# Redesigning a nanobody against human SPTBN5

Our target is human spectrin beta chain, non-erythrocytic 5 (SPTBN5).

Target sequence: TPTMEGSLEFKQHLLPGGRQPSSSSWDSCRGNLQGSSLSLFLDERMAAEKVASIALLDLTGARCERLRGRHGRKHTFSLRLTSGAEILFAAPSEEQAESWWRALGSTAA

Starting nanobody, numbered sequentially along the chain: EVQVVESGGGLVQPGGSLRLSCAASGGSISSGSYYMGWYRQAPGNQHERVAIITSGGSTNYPDSVKGRFTISRDNAKNTGYLQMNSLKSEDTAVYYCATRVDYTFSAIWDYWGQGTQVTVSS

Structure prediction before any mutation:
Amino acid sequence: TPTMEGSLEFKQHLLPGGRQPSSSSWDSCRGNLQGSSLSLFLDERMAAEKVASIALLDLTGARCERLRGRHGRKHTFSLRLTSGAEILFAAPSEEQAESWWRALGSTAA
Amino acid sequence: EVQVVESGGGLVQPGGSLRLSCAASGGSISSGSYYMGWYRQAPGNQHERVAIITSGGSTNYPDSVKGRFTISRDNAKNTGYLQMNSLKSEDTAVYYCATRVDYTFSAIWDYWGQGTQVTVSS
Repeated sequence: TPTMEGSLEFKQHLLPGGRQPSSSSWDSCRGNLQGSSLSLFLDERMAAEKVASIALLDLTGARCERLRGRHGRKHTFSLRLTSGAEILFAAPSEEQAESWWRALGSTAA
Repeated sequence: EVQVVESGGGLVQPGGSLRLSCAASGGSISSGSYYMGWYRQAPGNQHERVAIITSGGSTNYPDSVKGRFTISRDNAKNTGYLQMNSLKSEDTAVYYCATRVDYTFSAIWDYWGQGTQVTVSS
């Protein structure tokens, strides 16, 4: 069973090396946190079948910060990977954003 | 370093077809172990996912293009394609190709192209 699972919106803010992407905006996914890995799936069917995740992110050494509603969403947090990539996430509620932040923070270090 | 270049955009009448290409070069992309995605952005709108193909060949499309657009790739040429049929004026946008090298775990997308304009107009 996952440590945490649920609906999220995400936005690739920075690419590896801290580079700006040519295009970026919010998209929807199902997040699945197991161990030190965060999997993102495009919809609930793909998440349930665990097929064709759009990302599998290694959280080792990552930093997770609450953003308090920046970037056009209210319940946001960021995940900065050791590669220099940064992904923004938005949860459906403040409670869920806090839960994700706590779970991701305890996995990252 | 992987480089990603889109091509095939242009002006087409409603109901027409275009095939976009996404040529990837360099790095581990040549092994065929990569994800490819197409996104589009029209003026004044947020960008939208149009198609994704995984390294294993699974595909995903939003309802707005399902049945009209098909993503594919030719591993021998390290090139992905977006076949767009039955085009509508609302498909007018700059189309971007994005790639992620499989098993990097470093980002959602590692590399993006510069974009190619598609205009559907009579």

Every structure and every effect on binding we discuss is computed rather than measured.

## Trial 1

We begin in the nanobody's CDR3 loop with Ala107Tyr, replacing a methyl group that rests against the target's Pro16.

The modelled interface deteriorates sharply, so the starting design remains our parent sequence. The mutant cannot be placed on the target with confidence, which leaves us no new contacts to inspect. Perhaps a spot that suits alanine has no room for an aromatic ring.

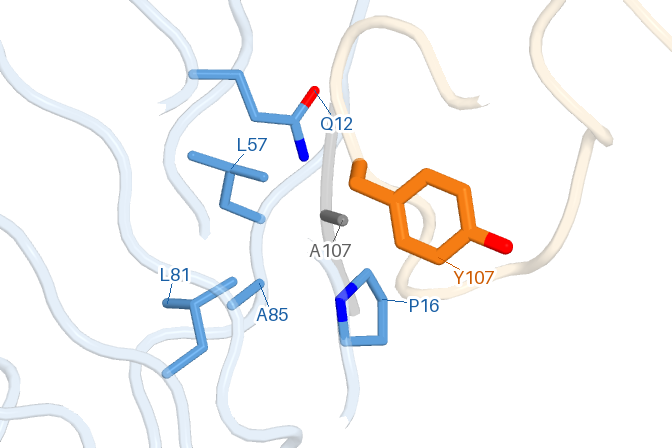
Ala107Tyr, with the old side chain in gray, the new one in orange, and target residues including Gln12, Pro16 and Leu81 in blue. These views use one predicted model apiece and draw its polar contacts as dashes; only those that persist from model to model count as bonds in the text.

## Trial 2

Next comes Tyr35Ser + Ser58Tyr + Ser106His. In CDR1, Tyr35 hydrogen-bonds to the backbone of target Ser53 and leans on target Ile54. In CDR2, Ser58 only grazes target Val51 and Ala52. In CDR3, the backbone of Ser106 hydrogen-bonds to target Ser83.

This design ranks far better and becomes the parent sequence. Ser35 has no lasting contact, but Tyr58 lies against target Arg45, Met46 and Ala52 and hydrogen-bonds to that arginine. His106 keeps the backbone bond and adds packing against target Pro16 and Ser83. The larger side chains plausibly cover surface that serine cannot reach, though we cannot credit any one mutation.

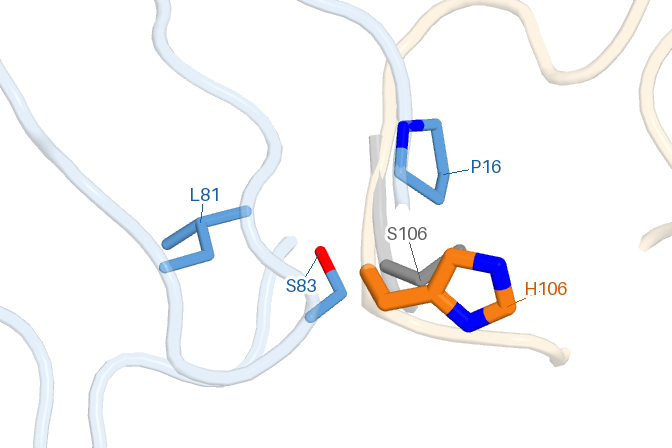
Ser106His beside target Pro16, Leu81 and Ser83.

## Trial 3

Ser31Thr + Asp102Glu makes conservative changes in CDR1 and CDR3, at positions with no stable hold on the target.

The ranking hardly moves, and we keep the parent sequence. Neither new residue engages the target, which probably explains why. Notice that binder Tyr58 loses its hydrogen bond to target Arg45 at no apparent cost.

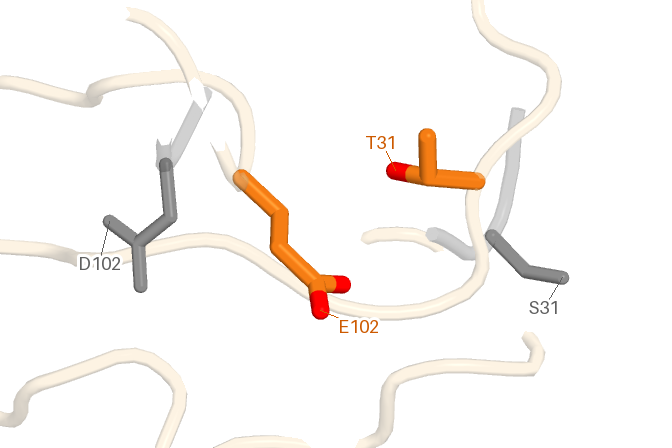
Ser31Thr + Asp102Glu, with the old binder laid onto the new pose and no target residue near enough to draw.

## Trial 4

Now take His106Arg, where the histidine sits against target Pro16 and Ser83.

Predicted binding is essentially unchanged, so the parent sequence stays. Arginine touches the same residues and preserves the backbone hydrogen bond to target Ser83. Its long stem can apparently do the packing job of the histidine ring.

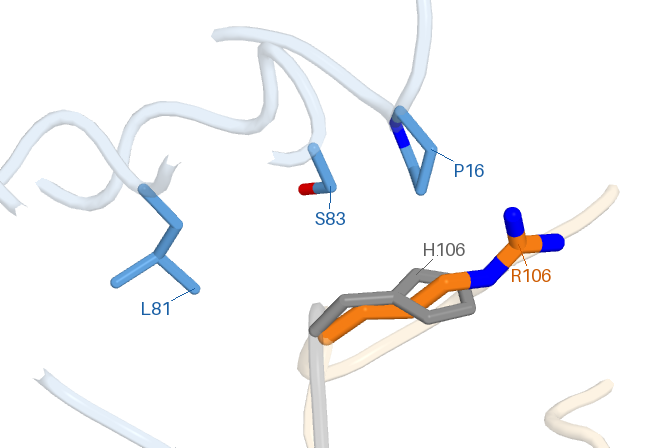
His106Arg beside target Pro16, Leu81 and Ser83.

## Trial 5

Phe105Tyr + His106Arg pairs that mutation with one next door. Phe105 contacts Leu56 and Asp58 on a target strand, with a backbone-to-backbone hydrogen bond to the aspartate, while His106 meets target Pro16 and Ser83.

The modelled interface improves slightly, and we carry both mutations forward. Those contacts all survive, and Tyr105 also reaches target Leu57. The extra packing may help, but phenylalanine reaches the same leucine in trial 4 without benefit, so the contacts do not really explain the gain.

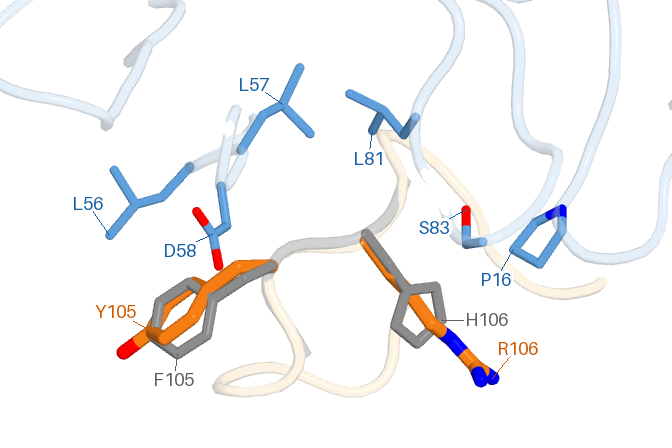
Phe105Tyr + His106Arg with target residues including Pro16, Leu56, Leu57, Asp58 and Ser83.

## Trial 6

We stay in CDR3 for Tyr105Val + Ile108Met + Tyr111Glu. Tyr105 lies along target Leu56 to Asp58. Ile108 nestles among target Phe10, Gln12, Leu40, Ala55 and Ile87, its backbone hydrogen-bonded to Gln12. Tyr111 rests on target Arg19.

The combination is predicted to weaken binding and is dropped. Glu111 forms a salt bridge with target Arg19, but Val105 loses target Asp58, and Met108 loses target Leu40 and Ala55 along with the backbone bond. A new charge pair seemingly cannot make up for a poorer fit, although we cannot separate the mutations' effects.

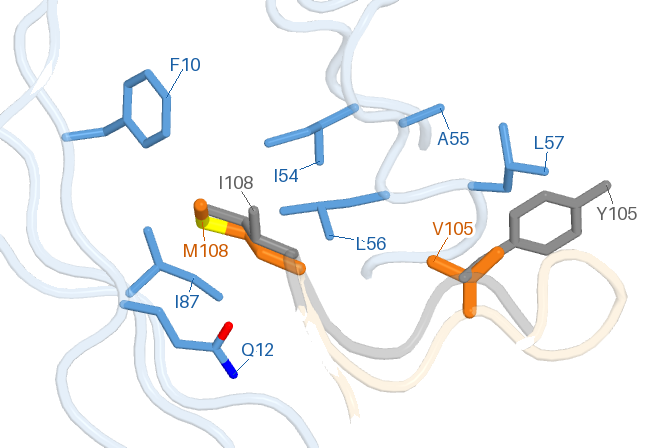
Tyr105Val + Ile108Met among target residues including Phe10, Gln12, Leu56 and Ile87.

## Trial 7

With Ile29Leu + Val101Gly, we alter CDR1 and CDR3 residues that make no persistent contact with the target.

The design ranks about level with the parent sequence, which we retain. The replacements also stay out of the interface. Binder Tyr58 and Tyr105 shed some packing, suggesting that not all of their contacts matter much.

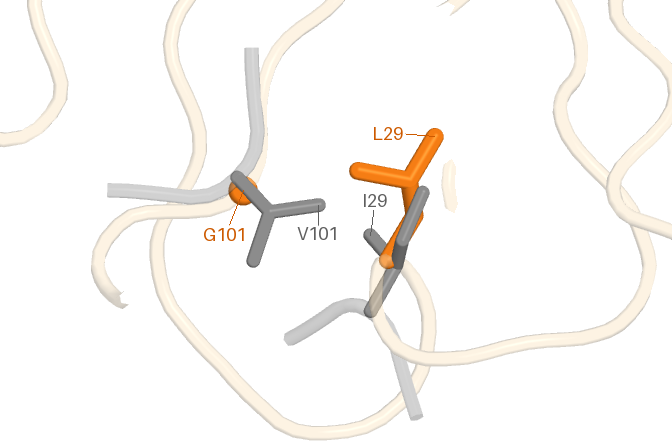
Ile29Leu + Val101Gly, with no target residue close enough to show.

## Trial 8

What about Tyr34Met + Val101Gly? Like Val101, Tyr34 in CDR1 has no regular partner on the target.

The modelled interface is about as good as before, and neither mutation is kept. Met34 and Gly101 find no partners either, so the model probably cares little about these side chains.

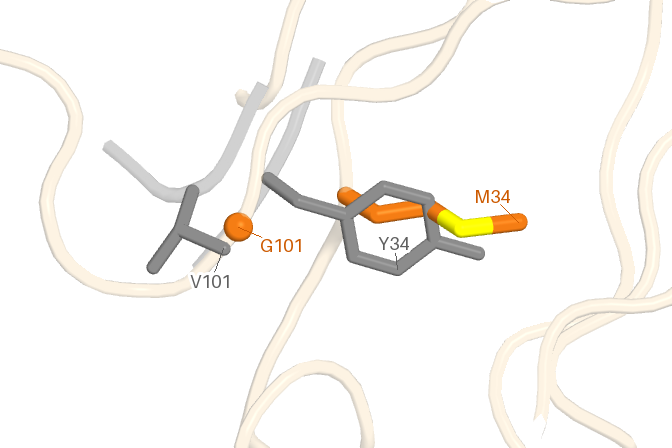
Tyr34Met + Val101Gly, with no target residue within drawing range.

## Trial 9

Now consider Tyr34Met + Thr54Ile + Tyr105Phe. Tyr34 is out of steady contact, Thr54 in CDR2 touches target Ala52, and Tyr105 spans target Leu56 to Asp58.

Together they are predicted to strengthen binding slightly, giving us a new parent sequence. Met34 remains unengaged, and Phe105 keeps target Leu56 and the backbone bond to target Asp58. Binder Ile54 meets target Ala52, whose methyl group may prefer a nonpolar neighbour to threonine. That is an inference, since this mutation is not tested alone.

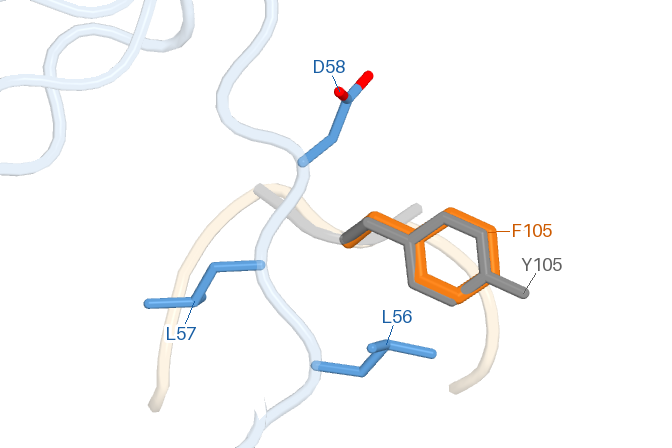
Tyr105Phe beside target Leu56, Leu57 and Asp58.

## Trial 10

Ile54Val trims a carbon from the binder side chain facing target Ala52.

We see no real change in rank, and isoleucine stays. Valine still reaches that alanine, so either branched hydrophobic residue seems sufficient.

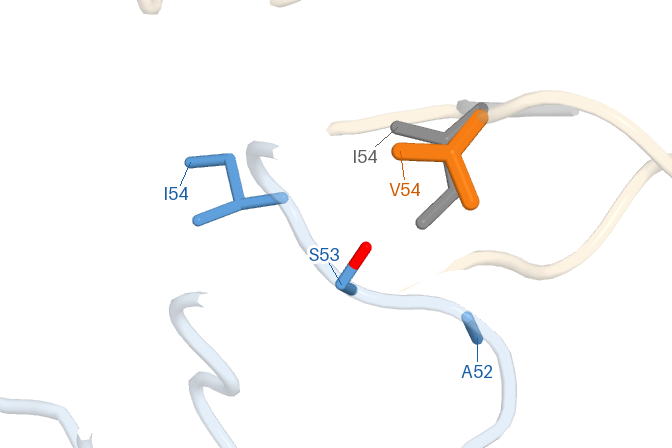
The binder's Ile54Val beside target Ala52, Ser53 and Ile54.

## Trial 11

In Gly32Ser + Phe105Tyr, the CDR1 glycine has no consistent target contact, while the phenylalanine leans on target Leu56 and pairs its backbone with target Asp58.

Predicted binding holds steady, and the parent sequence stands. Ser32 picks up no contact, and Tyr105 reproduces those of phenylalanine. The added hydroxyl appears to contribute little.

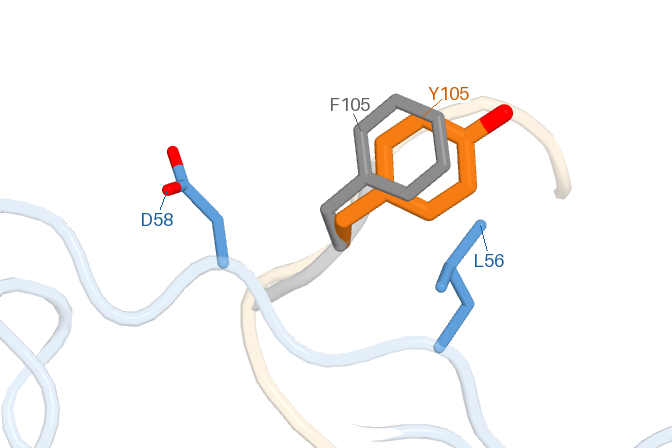
Phe105Tyr with target Leu56 and Asp58.

## Trial 12

We turn to Arg106Ser + Trp109Leu. Arg106 lies against target Pro16 and Ser83, hydrogen-bonding to the latter through its own backbone. The backbone of Trp109, also in CDR3, bonds to target Gln12.

This design ranks far worse and is discarded. Ser106 retains only target Pro16, Leu109 just brushes target Gln12, and the nanobody shifts, bringing its framework Tyr39 against target Ser25 and Asp27. How can changing side chains break backbone bonds? Possibly the larger residues hold the loop in position, though either mutation could be responsible.

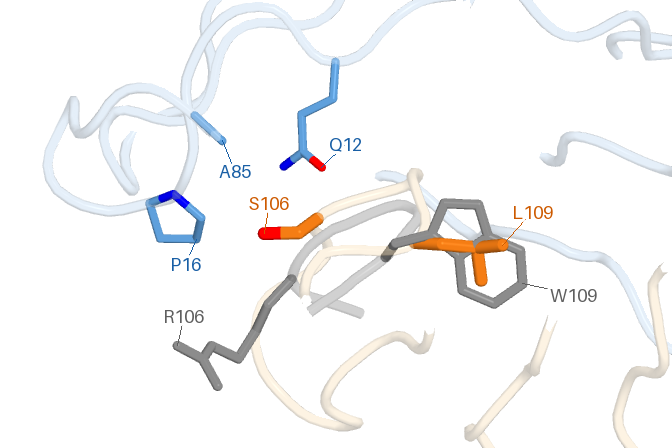
Arg106Ser + Trp109Leu near target Gln12, Pro16 and Ala85, with the old binder laid onto the new pose.

## Trial 13

Val101Gly + Phe105Tyr combines familiar mutations. Val101 has no settled contact, and Phe105 engages target Leu56 and Asp58.

The modelled interface neither improves nor deteriorates appreciably, so we keep the parent sequence. Gly101 stays uninvolved and Tyr105 holds the same partners, again suggesting that the two rings are interchangeable here.

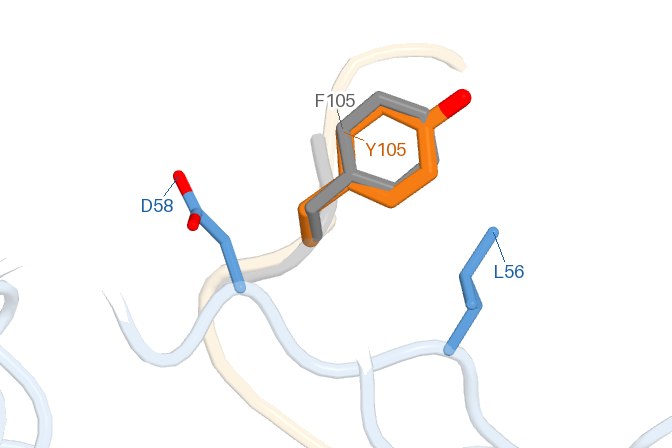
Phe105Tyr next to target Leu56 and Asp58.

## Trial 14

Ile52Thr changes a CDR2 residue that only skims target Leu42 and Ile54.

It ranks much the same and is not adopted. Thr52 settles against target Ile54, while binder Ile108 and Tyr111 lose some packing. These small shifts may simply cancel.

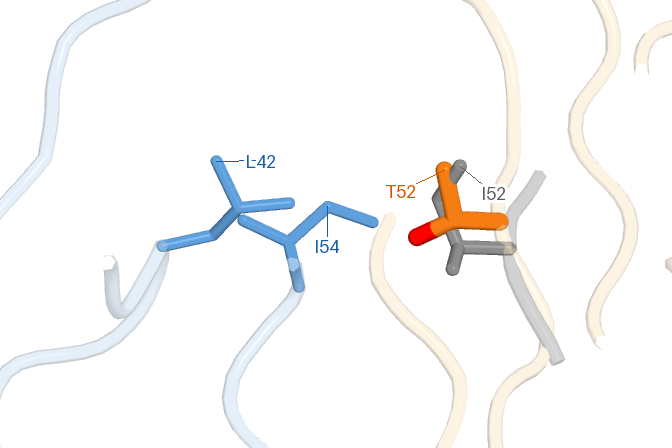
Ile52Thr beside target Leu42 and Ile54.

## What this target wants from a binder

Our best design comes from trial 9. It carries Tyr34Met + Tyr35Ser + Thr54Ile + Ser58Tyr + Ser106Arg, ranks far better than the start, and has a confidently predicted interface.

Final sequence: EVQVVESGGGLVQPGGSLRLSCAASGGSISSGSMSMGWYRQAPGNQHERVAIIISGGYTNYPDSVKGRFTISRDNAKNTGYLQMNSLKSEDTAVYYCATRVDYTFRAIWDYWGQGTQVTVSS

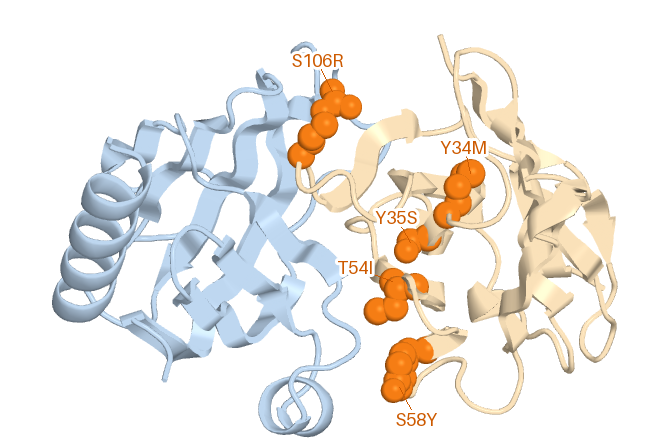
The final complex, with the target in pale blue, the binder in pale orange, and side chains that differ from the start as orange spheres.

The predictions favor a binder whose CDR3 combines close packing with backbone hydrogen bonds to target Gln12, Arg19, Asp58 and Ser83. That means phenylalanine or tyrosine at binder position 105, histidine or arginine at 106, a small alanine at 107, isoleucine in the hydrophobic patch at 108, and tryptophan retained at 109.

In CDR2, they favor tyrosine at 58 and isoleucine or valine at 54, both facing target Ala52, although those gains arrive alongside other mutations. The framework contributes too, through residues left untested: Arg49 forms a salt bridge with target Asp27, and His47, Tyr96 and Trp112 line the target loop around Ser22 and Ser23.

The predictions argue against a bulky ring at 107, against shrinking 106 and 109 together, and against trading the fit at 105 and 108 for a salt bridge at 111. Mutations confined to residues outside the interface are expected to do little for binding.